# Shaping a nanobody against the ubiquitin-like protein YukD

The starting design is a nanobody that rests its three binding loops (CDR1, CDR2 and CDR3) and part of its framework against YukD, a ubiquitin-like protein from Bacillales.

Target sequence: MYIEVTVDLSHYDAEEFDLRLSDFHSIKKMIDIAWQARSISERQREGHWVRVVNKQTAFPGYLTLAECGITTGDRLEIL

Starting binder: QVQLQESGGGLVQAGGSLRLSCVASGRTFSELYFVWFRQAPGKERKFVAAIVEGRTFYAESVKGRFTISRDNAKNTVHLQMNSLKPEDTAVYYCHSHHTVTLGHYWGKGTQVTVSS

Numbering runs sequentially along each chain, without an antibody scheme, and residues belong to the binder unless assigned to the target.

Tyr33, Val35, His95 and His97 gather around target Trp49. Phe37, Phe47, Val52 and Phe57 cover a hydrophobic patch formed by target Phe59, Tyr62 and Leu63, while Leu102, His104 and Trp106 reach target Leu79, Arg45 and Glu46, respectively.

Each variant is compared with the parent sequence, the best design up to that point. All structures and binding effects here are computed estimates that await experimental confirmation.

## The loops around target Trp49, Arg51 and Phe59

Is the variant with p.Val52Ile and p.Leu102Tyr worth pursuing for binding?

Prediction: Yes, it binds better and becomes the parent sequence. Ile52 keeps valine's contact with target Phe59 and also reaches target Trp49, as His104 now does. Tyr102 stays against target Leu79 while adding packing and a hydrogen bond with target Arg51. Either larger side chain could account for the gain.

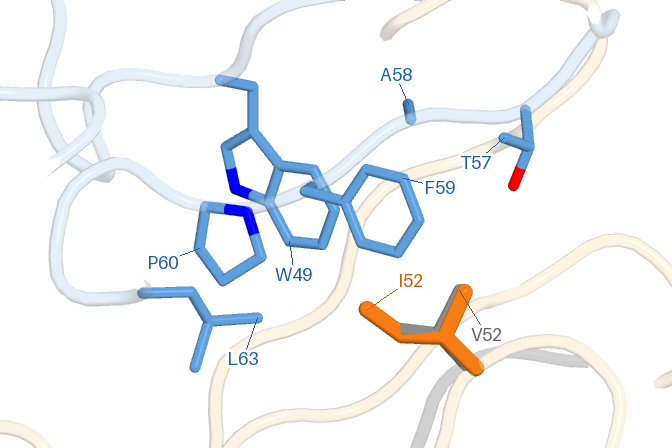
The p.Val52Ile site near target Trp49 and Phe59, with the old side chain gray, the new one orange and target residues blue. In every panel, a dashed line is a polar contact in that particular model; the description keeps to bonds found in a majority of the models.

Claim: p.Tyr33Phe with p.Ile52Trp makes a better binder than the parent sequence. Agree or disagree?

Prediction: Disagree; it binds far worse, and no reliable bound arrangement emerges. Phenylalanine lacks the hydroxyl that Tyr33 can offer target Thr57, its hydrogen-bond partner. Tryptophan may also be too bulky for isoleucine's place beside target Trp49 and Phe59.

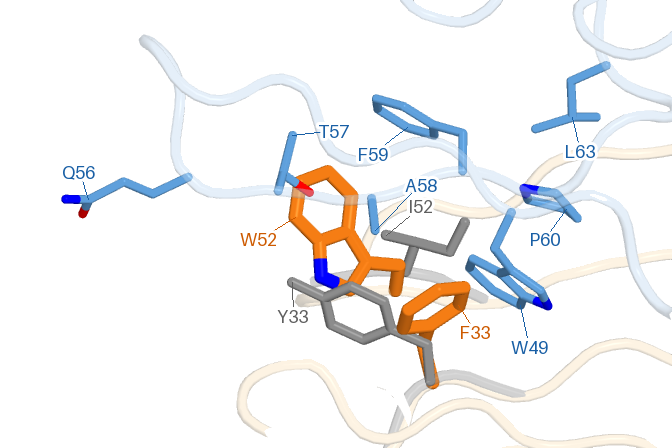
The p.Tyr33Phe and p.Ile52Trp substitutions laid onto the parent pose, near target Trp49, Thr57 and Phe59.

Do p.Phe57Thr and p.Tyr102Gln build on or undermine what the parent sequence does well?

Prediction: They undermine it severely, leaving the binder's placement uncertain. In the parent, Phe57 covers target Phe59 and Leu63, and Tyr102 lies against target Arg51 and Leu79. Trading both rings for smaller polar groups probably gives up useful packing.

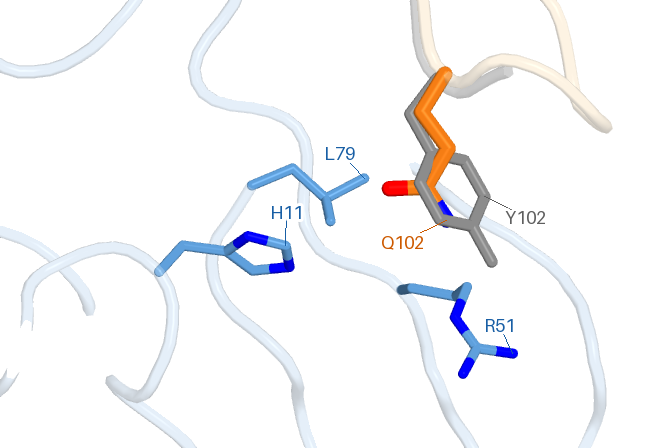
The p.Tyr102Gln substitution laid onto the parent pose, beside target His11, Arg51 and Leu79.

Is there a binding penalty or bonus from p.Ile52Arg, p.Arg55Lys and p.His95Asn?

Prediction: A large penalty, with no dependable model of the complex. Arg52 would bring charge to a hydrophobic spot. The other substitutions may disturb the hydrogen bonds from Arg55 to the backbone of target Glu67 and from His95 to target Trp49.

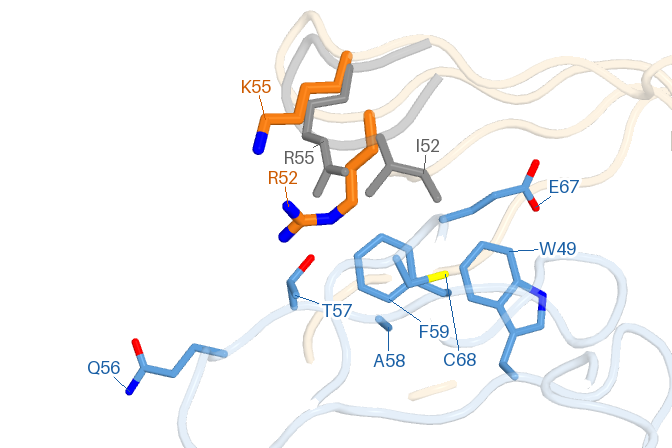
The p.Ile52Arg and p.Arg55Lys substitutions laid onto the parent pose, near target Trp49, Phe59 and Glu67.

What do p.Tyr33Glu, p.Tyr102Leu and p.His104Glu do to affinity?

Prediction: They raise it, and all three carry forward. Glu104 keeps histidine's contact with target Trp49, adding a salt bridge to target Arg45 and a hydrogen bond to the backbone of target Gly47. The restored Leu102 gives up target Arg51 but still meets target Leu79, and its backbone hydrogen-bonds to target Arg45.

Glu33 retains target Trp49 while releasing target Thr57 and Ala58. Nearby, Glu53 picks up a hydrogen bond to that threonine, and Ile52 reaches target Pro60. The new charge pair plausibly helps, though its share cannot be separated from the rest.

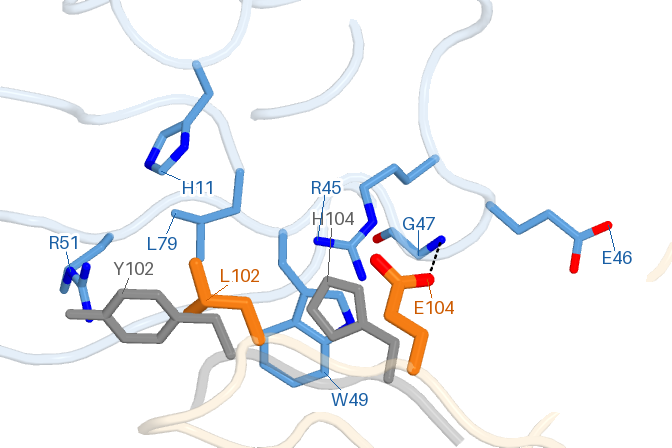
The p.His104Glu and p.Tyr102Leu sites with target Arg45, Gly47, Trp49, Arg51 and Leu79.

Following p.Ile52Val and p.His97Leu, how does the binder compare with the parent sequence?

Prediction: It binds far better and becomes the new parent. Back as valine, residue 52 keeps target Phe59 but withdraws from target Trp49 and Pro60. Leu97 lies against target Trp49, as histidine did. A nonpolar side chain may suit that indole ring better, but the contacts alone do not explain so large a gain.

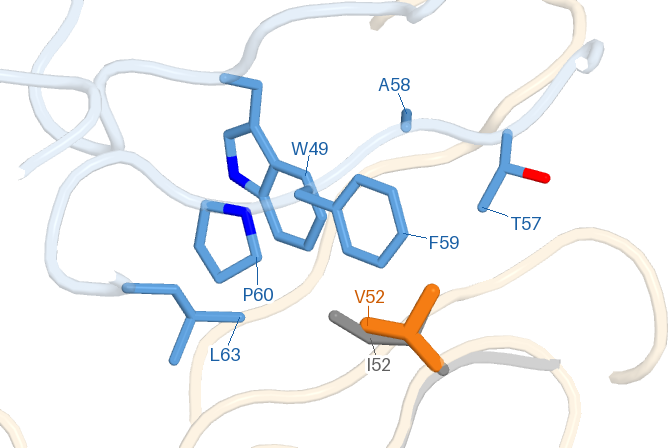
The p.Ile52Val site with target Trp49, Phe59 and Pro60.

## CDR2 and its partners, from target Thr57 to Glu67

Is the variant with p.Arg55Tyr and p.Thr99Ser worth pursuing for binding?

Prediction: No, it binds worse. Tyr55 loses arginine's hydrogen bond to the backbone of target Glu67 and finds no lasting partner, while Glu53 loses its bond to target Thr57. Ser99 preserves threonine's backbone hydrogen bond to target Arg51, making position 55 the likelier cause.

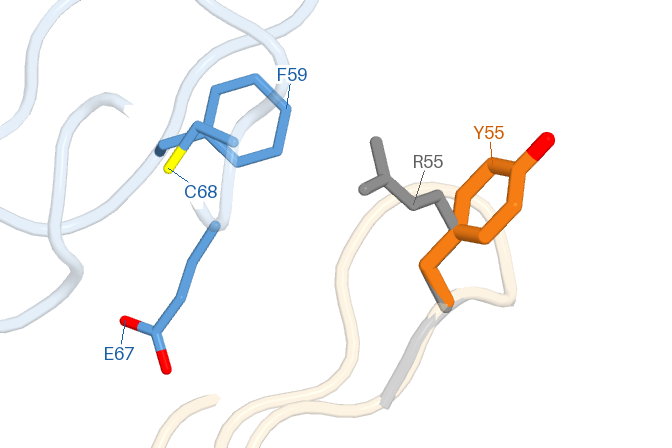
The p.Arg55Tyr site with target Phe59, Glu67 and Cys68.

Claim: p.Val52Ile with p.Leu97Thr improves on the parent sequence. Agree or disagree?

Prediction: Disagree; it binds far worse. Ile52 adds target Pro60 and Thr97 still meets target Trp49, yet Thr99, Glu104 and Trp106 lose their hydrogen bonds to target Arg51, Gly47 and Glu46. The smaller, more polar threonine may seat CDR3 less well, although isoleucine could contribute.

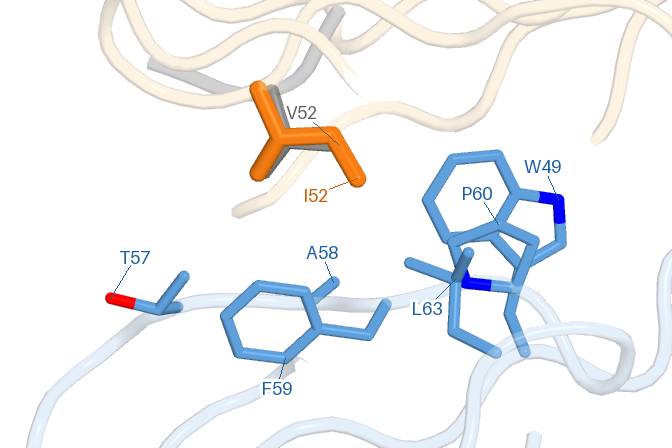
The p.Val52Ile site with target Trp49, Phe59 and Pro60.

Do p.Ala50Gly and p.Glu53Leu strengthen or undermine the parent's hold on the target?

Prediction: They undermine it greatly. Gly50 gives up alanine's faint contact with target Pro60. Leu53 still rests on target Thr57, but its side chain cannot hydrogen-bond as glutamate does, and Thr99 loses its bond to target Arg51. Both the missing bonds and glycine's flexibility may matter.

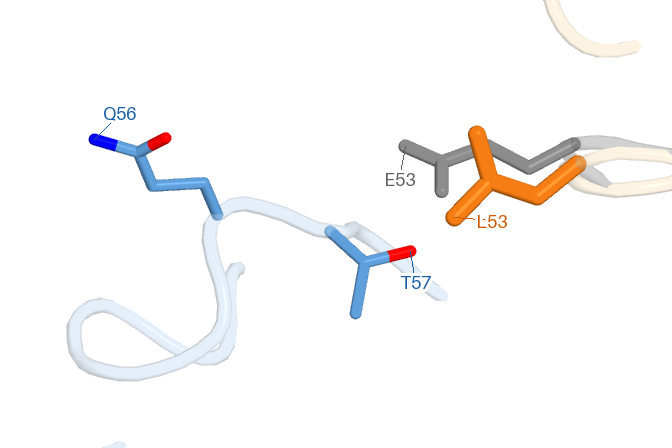
The p.Glu53Leu site with target Gln56 and Thr57.

## Target Trp49 and the neighbouring Arg45 loop

Is there a binding penalty or bonus from p.Glu53Gly, p.Leu97Gly and p.Glu104Thr?

Prediction: A large penalty. Gly53 lets go of target Thr57, and Gly97 only grazes target Trp49. Thr104 keeps that tryptophan but loses target Arg45 and Gly47. The backbone bonds from Thr99 and Leu102 also disappear, as does the contact of Phe57 with target Phe59, suggesting a widely loosened interface.

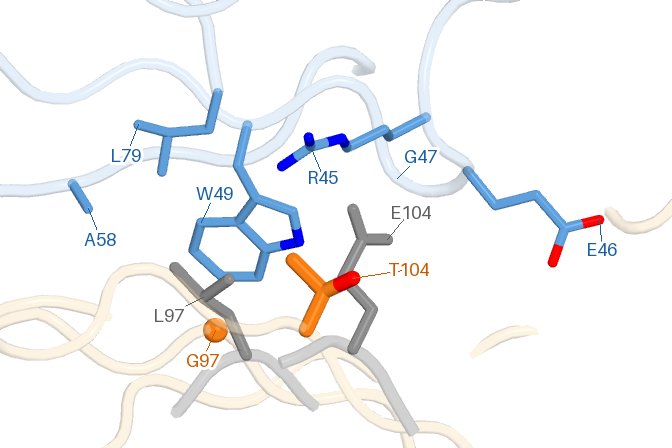
The p.Glu104Thr and p.Leu97Gly sites with target Arg45, Gly47 and Trp49.

What do p.Glu33Phe and p.Arg55Phe do to affinity?

Prediction: They lower it. Phe33 keeps target Trp49 and adds target Ala58, but Phe55 cannot replace arginine's bond to target Glu67. Glu53 also stops packing against target Thr57, and Thr99 loses its backbone bond. The added nonpolar contact apparently fails to repay these losses.

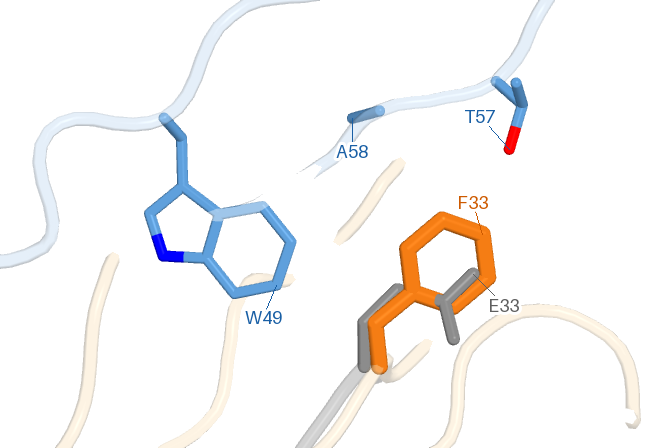
The p.Glu33Phe site with target Trp49, Thr57 and Ala58.

Following p.Val35Leu and p.Glu53Asn, how does binding compare with that of the parent sequence?

Prediction: It is weaker. Leu35 keeps target Pro60 but loses target Trp49, which Val52 now touches. Asn53 preserves the hydrogen bond to target Thr57 without glutamate's packing. Side-chain shape and reach may therefore matter at either site.

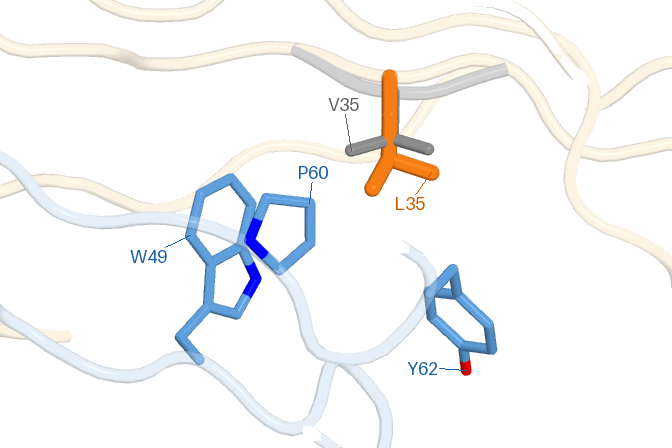
The p.Val35Leu site with target Trp49, Pro60 and Tyr62.

Is the variant with p.Leu97Arg and p.Glu104Val worth pursuing for binding?

Prediction: No, it binds far worse. Arg97 keeps target Trp49 and extends to target Leu79, but Val104 forfeits all of glutamate's contacts and merely brushes target Glu46. Thr99 and Leu102 lose their backbone bonds. Removing an acid while adding a base probably suits the surroundings of target Arg45 poorly.

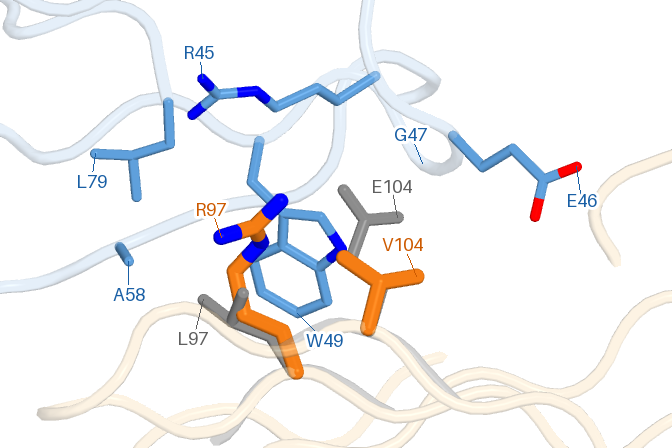
The p.Leu97Arg and p.Glu104Val sites with target Arg45, Glu46, Trp49 and Leu79.

Claim: p.Glu53Leu, p.Leu97Thr and p.Gly103Asp together make a better binder. Agree or disagree?

Prediction: Disagree; it binds far worse and cannot be placed with confidence. Leu53 removes a hydrogen-bond partner for target Thr57, and Thr97 offers target Trp49 less nonpolar surface. Gly103 only skims target Arg45, and any attraction an aspartate might add there seems insufficient to compensate.

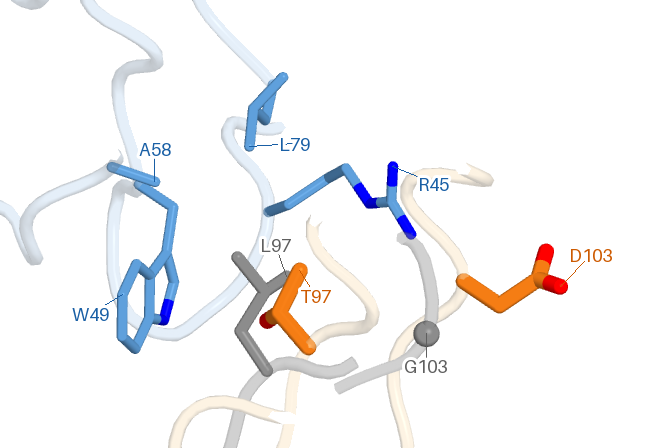
The p.Leu97Thr and p.Gly103Asp sites with target Arg45, Trp49 and Leu79.

## The patch at target Phe59 and Leu63

Do p.Val52Gln, p.Phe57Tyr and p.Leu97Thr build on or undermine the parent's binding?

Prediction: They undermine it severely, and the binder shifts. Residue 52 trades target Phe59 for target Trp49, residue 57 trades target Glu67 for target Pro60, and Thr97 scarcely reaches the tryptophan. Ala50 and His95 gain contacts, but Val35 leaves target Pro60 and Glu53 leaves target Thr57. Added polarity may unsettle these hydrophobic sites.

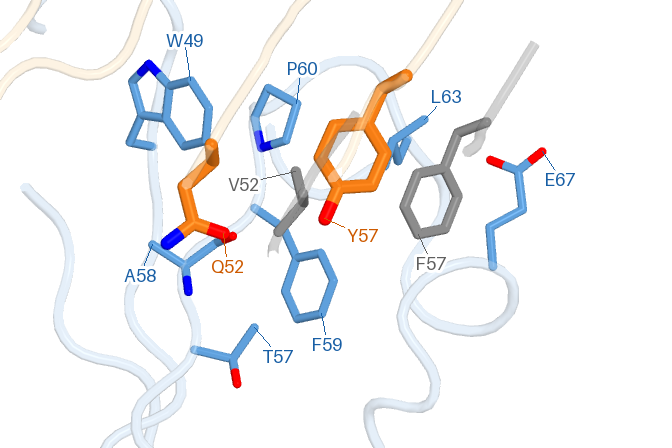
The p.Phe57Tyr and p.Val52Gln sites with target Trp49, Phe59, Pro60 and Leu63.

Is there a binding penalty or bonus from p.Glu33Ser, p.Val52Phe and p.Phe57Leu?

Prediction: A large penalty. Ser33 still touches target Trp49 and Phe52 adds target Pro60, but Leu57 holds only target Leu63, losing target Phe59 and Glu67. Glu104 slips off target Trp49, and Trp106 loses its hydrogen bond to target Glu46. In this combination, a ring at 52 seems unable to replace the one at 57.

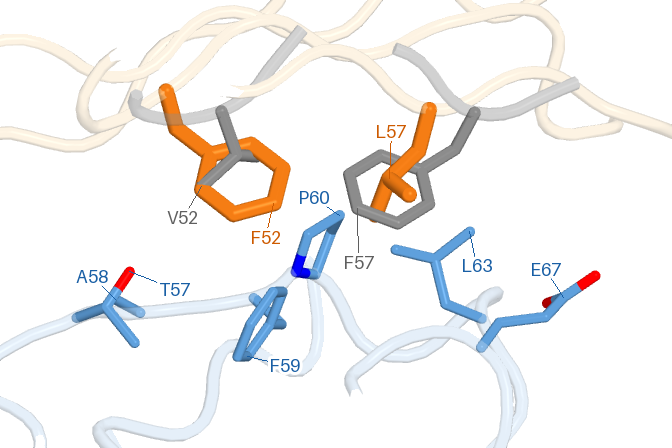
The p.Val52Phe and p.Phe57Leu sites with target Phe59, Pro60, Leu63 and Glu67.

## The whole interface

The best design is the variant produced by p.Ile52Val and p.His97Leu, which is predicted to bind far better than the start. Because positions 52 and 102 return to their original residues, its net substitutions are p.Tyr33Glu, p.His97Leu and p.His104Glu.

Final binder: QVQLQESGGGLVQAGGSLRLSCVASGRTFSELEFVWFRQAPGKERKFVAAIVEGRTFYAESVKGRFTISRDNAKNTVHLQMNSLKPEDTAVYYCHSLHTVTLGEYWGKGTQVTVSS

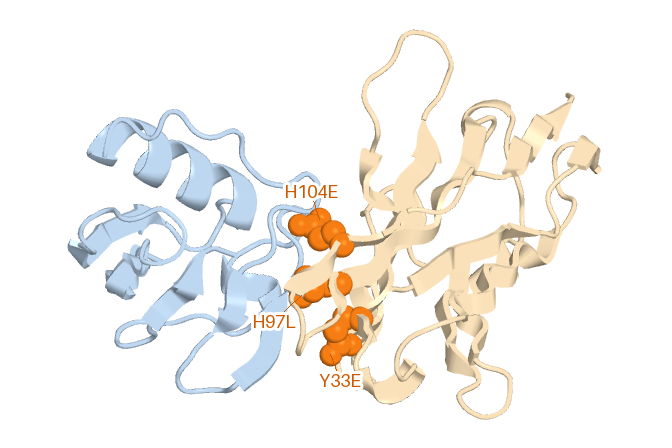
The final complex, with the target pale blue, the binder pale orange and side chains that differ from the start as orange spheres.

What does this target want from a binder?

Every variant combines substitutions, so preferences at single positions are inferences. The predictions favor surrounding target Trp49 with nonpolar Leu97 and Val35, hydrogen-bonding His95, and Glu33. Over target Phe59 they favor compact Val52 and aromatic Phe57, with the unvaried Phe37 and Phe47 covering target Tyr62.

Around this core, they favor matched polar groups: an acid at 104 for target Arg45, glutamate at 53 for target Thr57, and arginine at 55 for the backbone of target Glu67. Hydrogen bonds from Trp106 and the backbones of Thr99 and Leu102 complete the rim.

The predictions argue against rings or polar groups at 52, smaller side chains at 57, glycine or polar residues at 97, aromatics at 55, and giving up glutamate at 53 or 104.